A phenylalanine on a short helix is the landmark of this site on a PqqD family protein from Eubacteriales, and a 91-residue minibinder wraps two helices around it. Structures and effects on binding all come from a prediction model, and none has been measured.

Target: MKIKNGFVMKEVAGSNVVVKVCGNVDFDSMMTLNESAAILWKKLEDGADFAQLIETLLTEYETNRKTAEKDVLVFVKKLEDAGILE

Starting binder: SSEEEARRMRRRLEELMEKDPKIREAYERMVKYGEEGDSKKARQAAGDLYKALSKYLEKKGLDVEEALDLALFANKRILSERGLEPKIELN

This is the structural model for those sequences.
Amino acid sequence: MKIKNGFVMKEVAGSNVVVKVCGNVDFDSMMTLNESAAILWKKLEDGADFAQLIETLLTEYETNRKTAEKDVLVFVKKLEDAGILE
Amino acid sequence: SSEEEARRMRRRLEELMEKDPKIREAYERMVKYGEEGDSKKARQAAGDLYKALSKYLEKKGLDVEEALDLALFANKRILSERGLEPKIELN
């Protein structure tokens, strides 16, 4: 799984903002990610599978595997529905 | 700090609006549509603001990347104030 070309994440006054840029900037695509979502986004920029995303949450946060699995599934589903994943 | 950065970006945007009426006009449309709760038109005006900022900065030989940062800042702020900001959050 990998972020499609043309989606960028920028830090704007302390917030993580994602937007599609393909020749021009698509402000309809703009969304804000919290810190946890932004960490997973960075992994997906290089390409990652479900196991790698789950391990990222287990390493960075005090959480359990069942909760991390659920959070990754929800996160990936949201990105798929928005057309952001290759 | 993020509050210091936000004040700097607001001041910079206000400065540029004084320099170019196209920048001011696009920003004012964003505010108007945000107040009306029309997030789609506010986002269209954000695109106009980005284009106006980019043209001005390019003409002046300044860093055009600043246009994206300022337009994202303005759009996020206006939508956030109205509870219209799209988000992806993990617990």

That phenylalanine is target F27, covered by binder helices 3 and 4. The binder's tail runs along target M31 to N34 as a strand and ends against target A37 and F75.

## Mutant 1: V31→E/N75→A

V31→E/N75→A appears beneficial to predicted binding. Binder position 31, in helix 2, has no lasting contact either way. In helix 4, N75 lay against target F27 and M30, and alanine keeps M30. Removing a polar amide from a greasy patch plausibly helps, though neither change is tested alone. This becomes the working design.

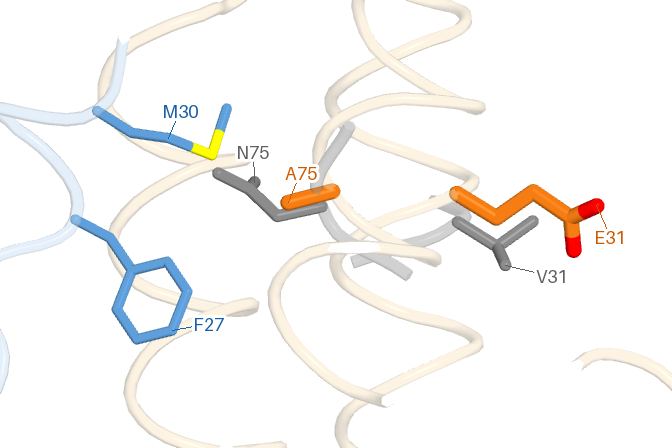
N75→A and V31→E with target F27 and M30, old side chains in gray, new in orange and target in blue. The close-ups each come from a single predicted structure, whose polar contacts are dashed; some don't hold up in repeat predictions, and the text doesn't count them.

## Mutant 2: E65→L/A71→Q

With E65→L/A71→Q, predicted binding weakens sharply. Both sit in helix 4, where E65 only grazed target K10 and leucine loses it. Q71 still meets target F27, but binder R43 lets go of F27 and M30. A long polar side chain may crowd the ring, though the lost charge could also matter.

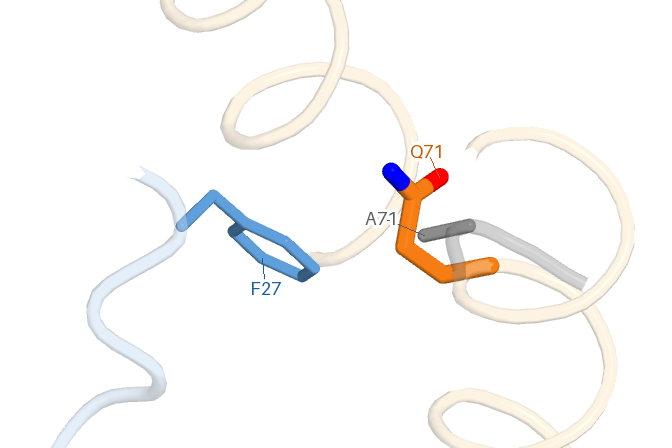
A71→Q beside target F27.

## Mutant 3: F73→R/E89→D

The binder receives F73→R/E89→D, and the predicted outcome is a decline. F73 in helix 4 covered target V12 and A13. Arginine keeps only V12, and helix 1 loses both, suggesting this nonpolar patch prefers a ring to a charge. In the tail, D89 adds hydrogen bonds to target N34 and K78.

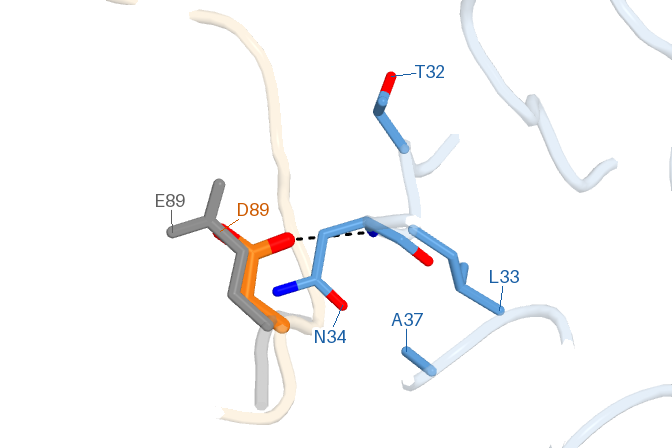
E89→D with target T32, L33, N34 and A37.

## Mutant 4: A46→V

From what the model says, A46→V likely diminishes binding. This helix 3 position touches target F27 either way, while binder L68 gains F27 and L72 loses target V19. The branched side chain probably disturbs an already snug fit.

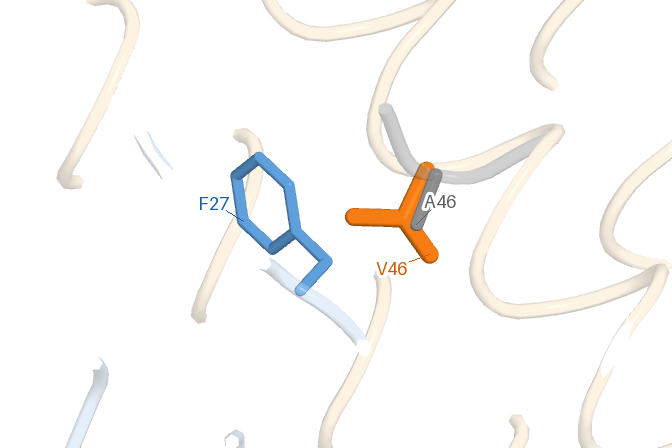
A46→V beside target F27.

## Mutant 5: E89→N

Introducing E89→N leaves predicted affinity about where it was. Both side chains rest on target N34, so the negative charge seems dispensable. The working design keeps glutamate.

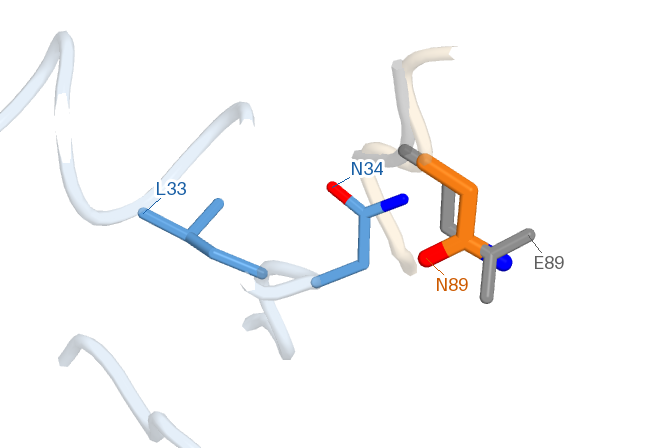
E89→N with target L33 and N34.

## Mutant 6: E85→R/E89→D

E85→R/E89→D appears detrimental to predicted binding. In the loop before the binder's strand, arginine preserves the hydrogen bond to target T32, and D89 again bonds to target N34 and K78. However, binder I88 loses its backbone bond to N34, so the strand pairing may be fraying.

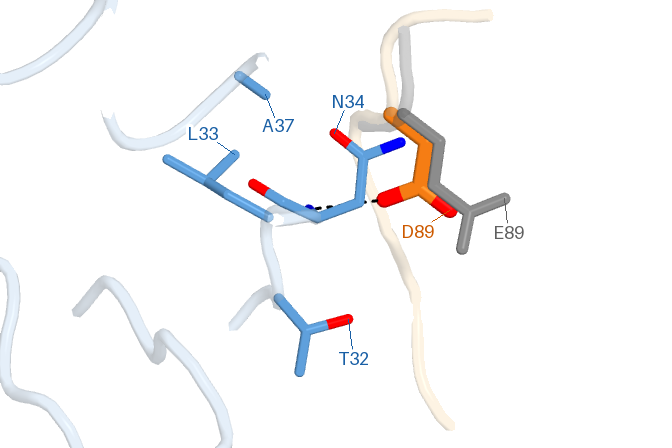
E89→D near target T32, L33, N34 and A37.

## Mutant 7: E89→D

With E89→D alone, predicted binding holds steady and is no reason to update the working design. Aspartate simply rests on target N34, as glutamate did. That points to F73→R and E85→R as the likelier liabilities in mutants 3 and 6.

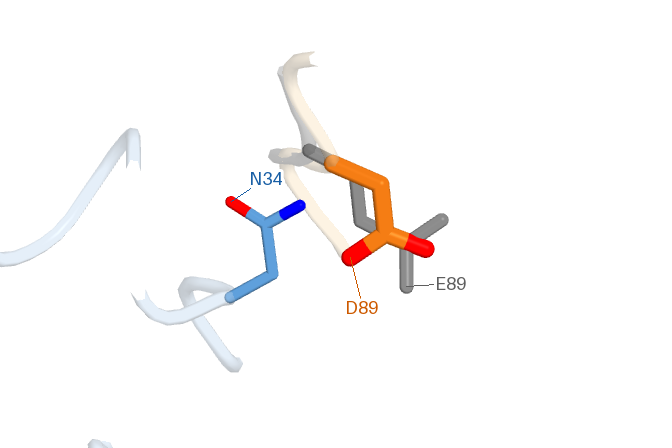
E89→D beside target N34.

## Mutant 8: M9→Y/K51→S

The next change is M9→Y/K51→S, and the predicted outcome is essentially no difference. Tyrosine in helix 1 extends methionine's contact with target V12 to A13, while serine in helix 3 gives up a glancing touch on target N24. Both positions look peripheral, and neither change is kept.

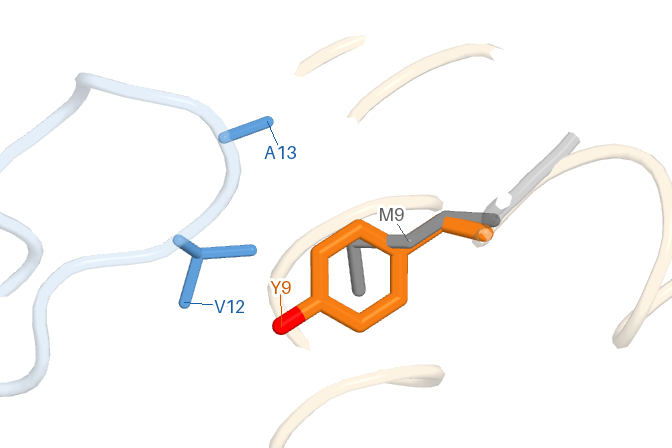
M9→Y with target V12 and A13.

## Mutant 9: R43→H/A75→S

According to the model, R43→H/A75→S likely diminishes binding. In the working design, R43 reaches from helix 3 to hydrogen-bond with the backbone of target F27 and M30. The shorter histidine only leans on F27 and D28. Serine keeps M30 but returns a polar group to that greasy patch, so either change could be responsible.

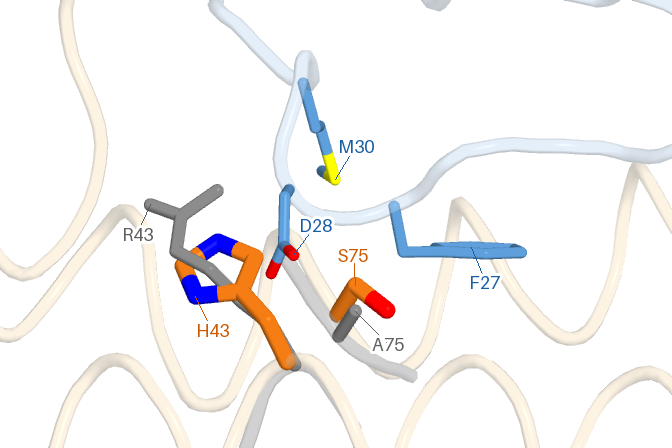
R43→H and A75→S with target F27, D28 and M30.

## Mutant 10: A71→V

Introducing A71→V lowers predicted affinity. Valine still touches target F27, but neighboring binder L72 comes off F27 and M30, and R43 loses its bond to M30. Since glutamine here was also part of a weaker design, size looks like the problem, even for a hydrophobic residue.

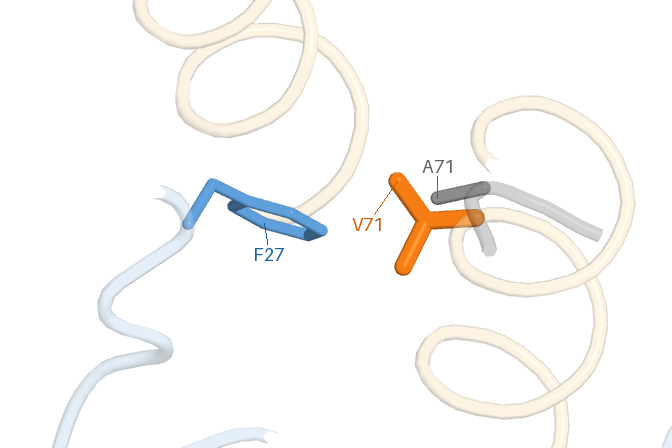
A71→V beside target F27.

## Mutant 11: Y50→F

Y50→F appears inconsequential for predicted binding. Either ring packs from helix 3 against target V25 and F27, so the hydroxyl seems to add little. Tyrosine stays.

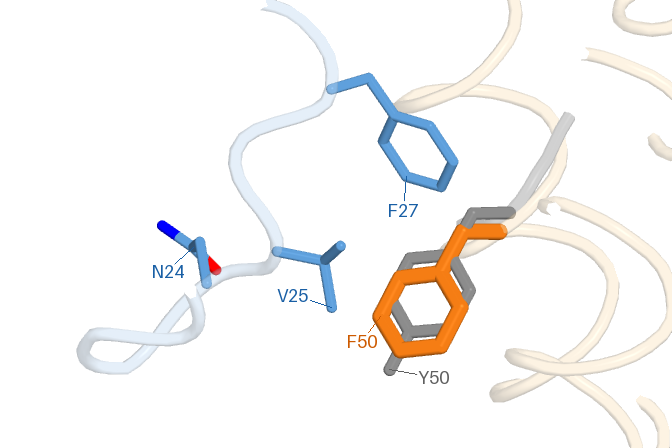
Y50→F with target N24, V25 and F27.

## Mutant 12: K76→M

With K76→M, modelled binding barely moves. Methionine in helix 4 cannot make lysine's hydrogen bond to target S15, but still lies against S15 and T32. The aliphatic stretch they share may be enough, and lysine is retained.

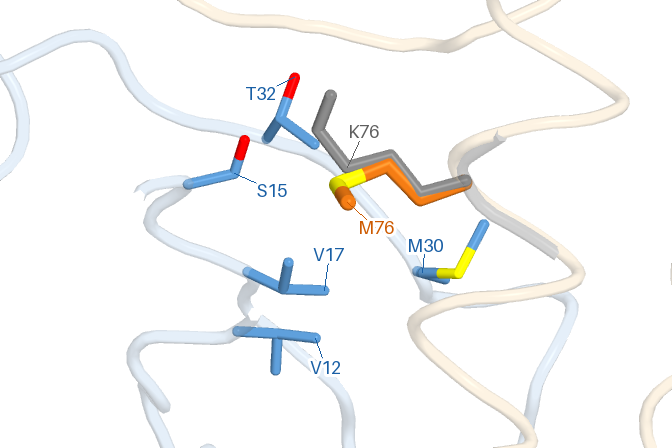
K76→M among target V12, S15, V17, M30 and T32.

## Mutant 13: L72→Y/E89→D

The binder takes L72→Y/E89→D, and the computed outcome is a decline. From helix 4, L72 fits among target K10, V12, V17, V19, F27 and M30. Tyrosine gains hydrogen bonds to target T32 and the M31 backbone but abandons K10 and V12, and binder F73 also loses V12. D89 stays on target N34 and was neutral alone, so the bulky ring probably costs more in fit than its bonds repay.

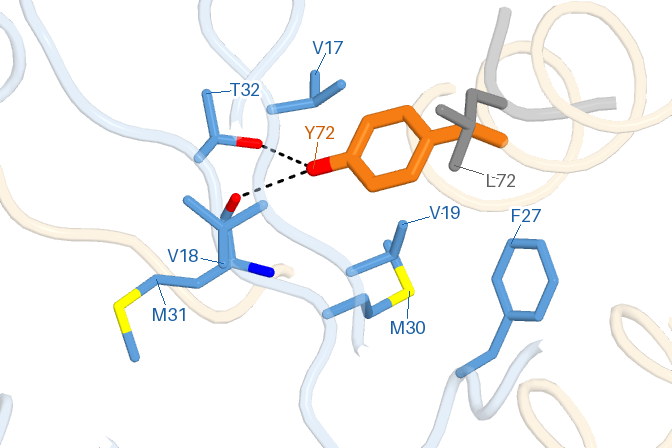
L72→Y among target V17, V19, F27, M30, M31 and T32.

## Mutant 14: A46→I/P86→I

From what the model says, A46→I/P86→I likely has little effect on binding. I46 still touches target F27, while binder L72 loses target V19, as it did with valine at 46, and also M30. In the strand, I86 keeps proline's packing on target M31 and its backbone bond to T32. The pair is not adopted.

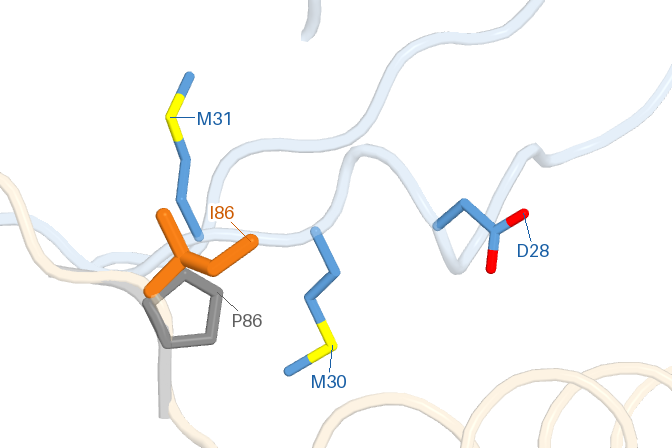
P86→I with target D28, M30 and M31.

## Mutant 15: E5→S

Introducing E5→S keeps predicted affinity about level. Serine in helix 1 hardly reaches target A13, where glutamate packed, so that contact seems minor. Binder R43 also drops its bond to target M30 without evident cost. The working design is unchanged.

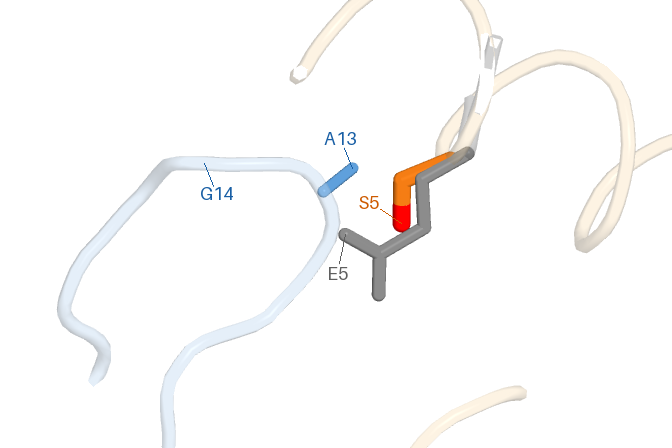
E5→S with target A13 and G14.

## Mutant 16: P86→I

P86→I alone appears beneficial to predicted binding. Its partners remain target M31 and T32, while binder A75 gains target F27 and K76 trades T32 and its S15 bond for M30. Isoleucine suits a strand better than proline does and may cover M31 more fully. In hindsight, A46→I probably cancelled this gain in mutant 14. This is the new working design.

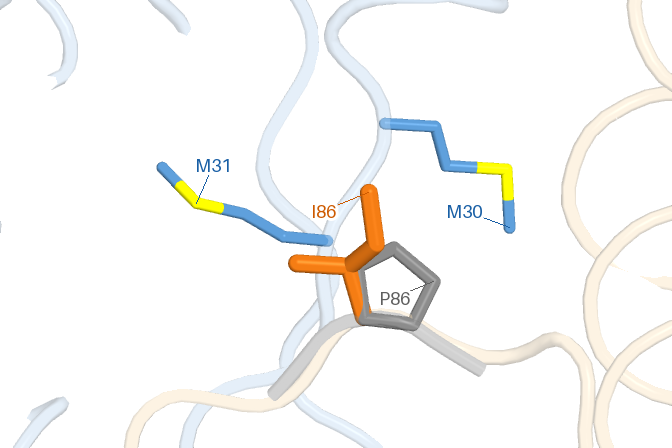
P86→I with target M30 and M31.

## Mutant 17: I88→K

With I88→K, predicted binding weakens drastically. I88 nestled among target M31, L33 and F75, with its backbone paired to T32 and N34. Lysine holds none of these, the binder shifts position, and binder E85 and I86 lose contacts too. The hydrophobic pocket presumably cannot accommodate a charge, so isoleucine stays.

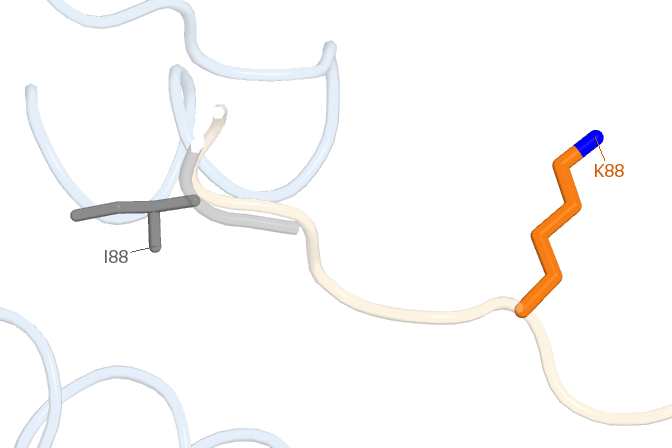
I88→K, with the old binder superimposed on the new pose and no target residue near enough to draw.

## Mutant 18: E85→Y

The change E85→Y is made, and the predicted outcome is a steep decline. Glutamate hydrogen-bonded to target T32, which tyrosine only brushes, and binder K76 comes off target M30. The lost bond may contribute, but arginine kept it and still fared poorly, so glutamate's size or charge probably matters too.

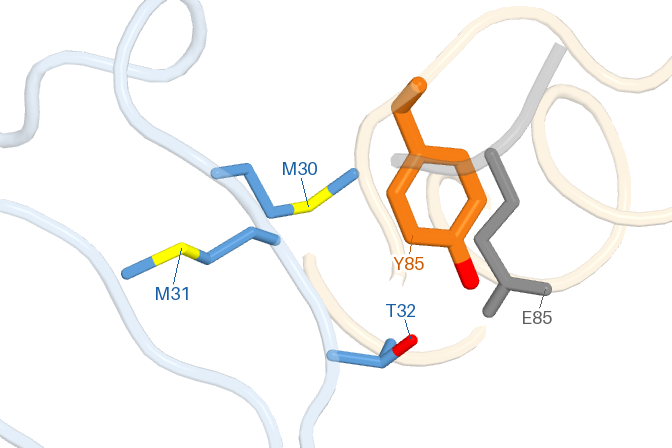
E85→Y with target M30, M31 and T32.

## What this target wants

The best design is mutant 16, carrying V31→E/N75→A/P86→I. It is predicted to bind far better than the start, with a confidently modelled interface.

Final binder: SSEEEARRMRRRLEELMEKDPKIREAYERMEKYGEEGDSKKARQAAGDLYKALSKYLEKKGLDVEEALDLALFAAKRILSERGLEIKIELN

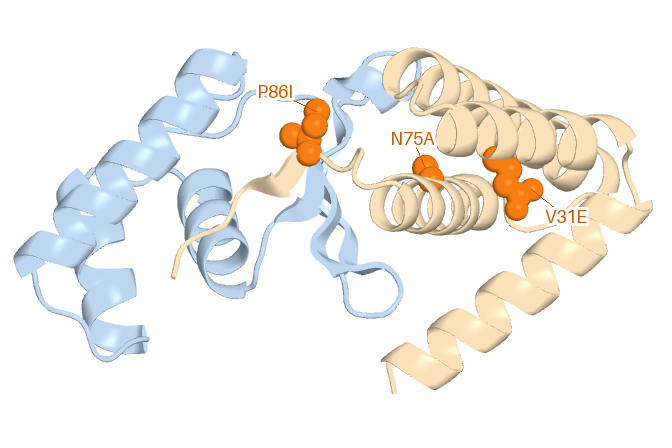
The final complex, with the target in pale blue, the binder in pale orange and changed side chains as orange spheres.

Around target F27 and M30, the predictions favor a close nonpolar fit: alanine at binder positions 46, 71 and, less certainly, 75, an aromatic ring at 50, and leucine at 72. They also lean toward keeping binder R43 within reach of the target backbone and F73 over target V12 and A13.

Along target M31 to N34, they favor a paired strand, with isoleucines at binder 86 and 88 against the hydrophobic side chains and glutamate at 85 bonding to target T32. Binder positions 5, 9, 51, 76 and 89 tolerate the changes tried. What to avoid, on these predictions, is extra bulk at 46, 71 or 72, arginine at 73, arginine or tyrosine at 85, and a charge at 88.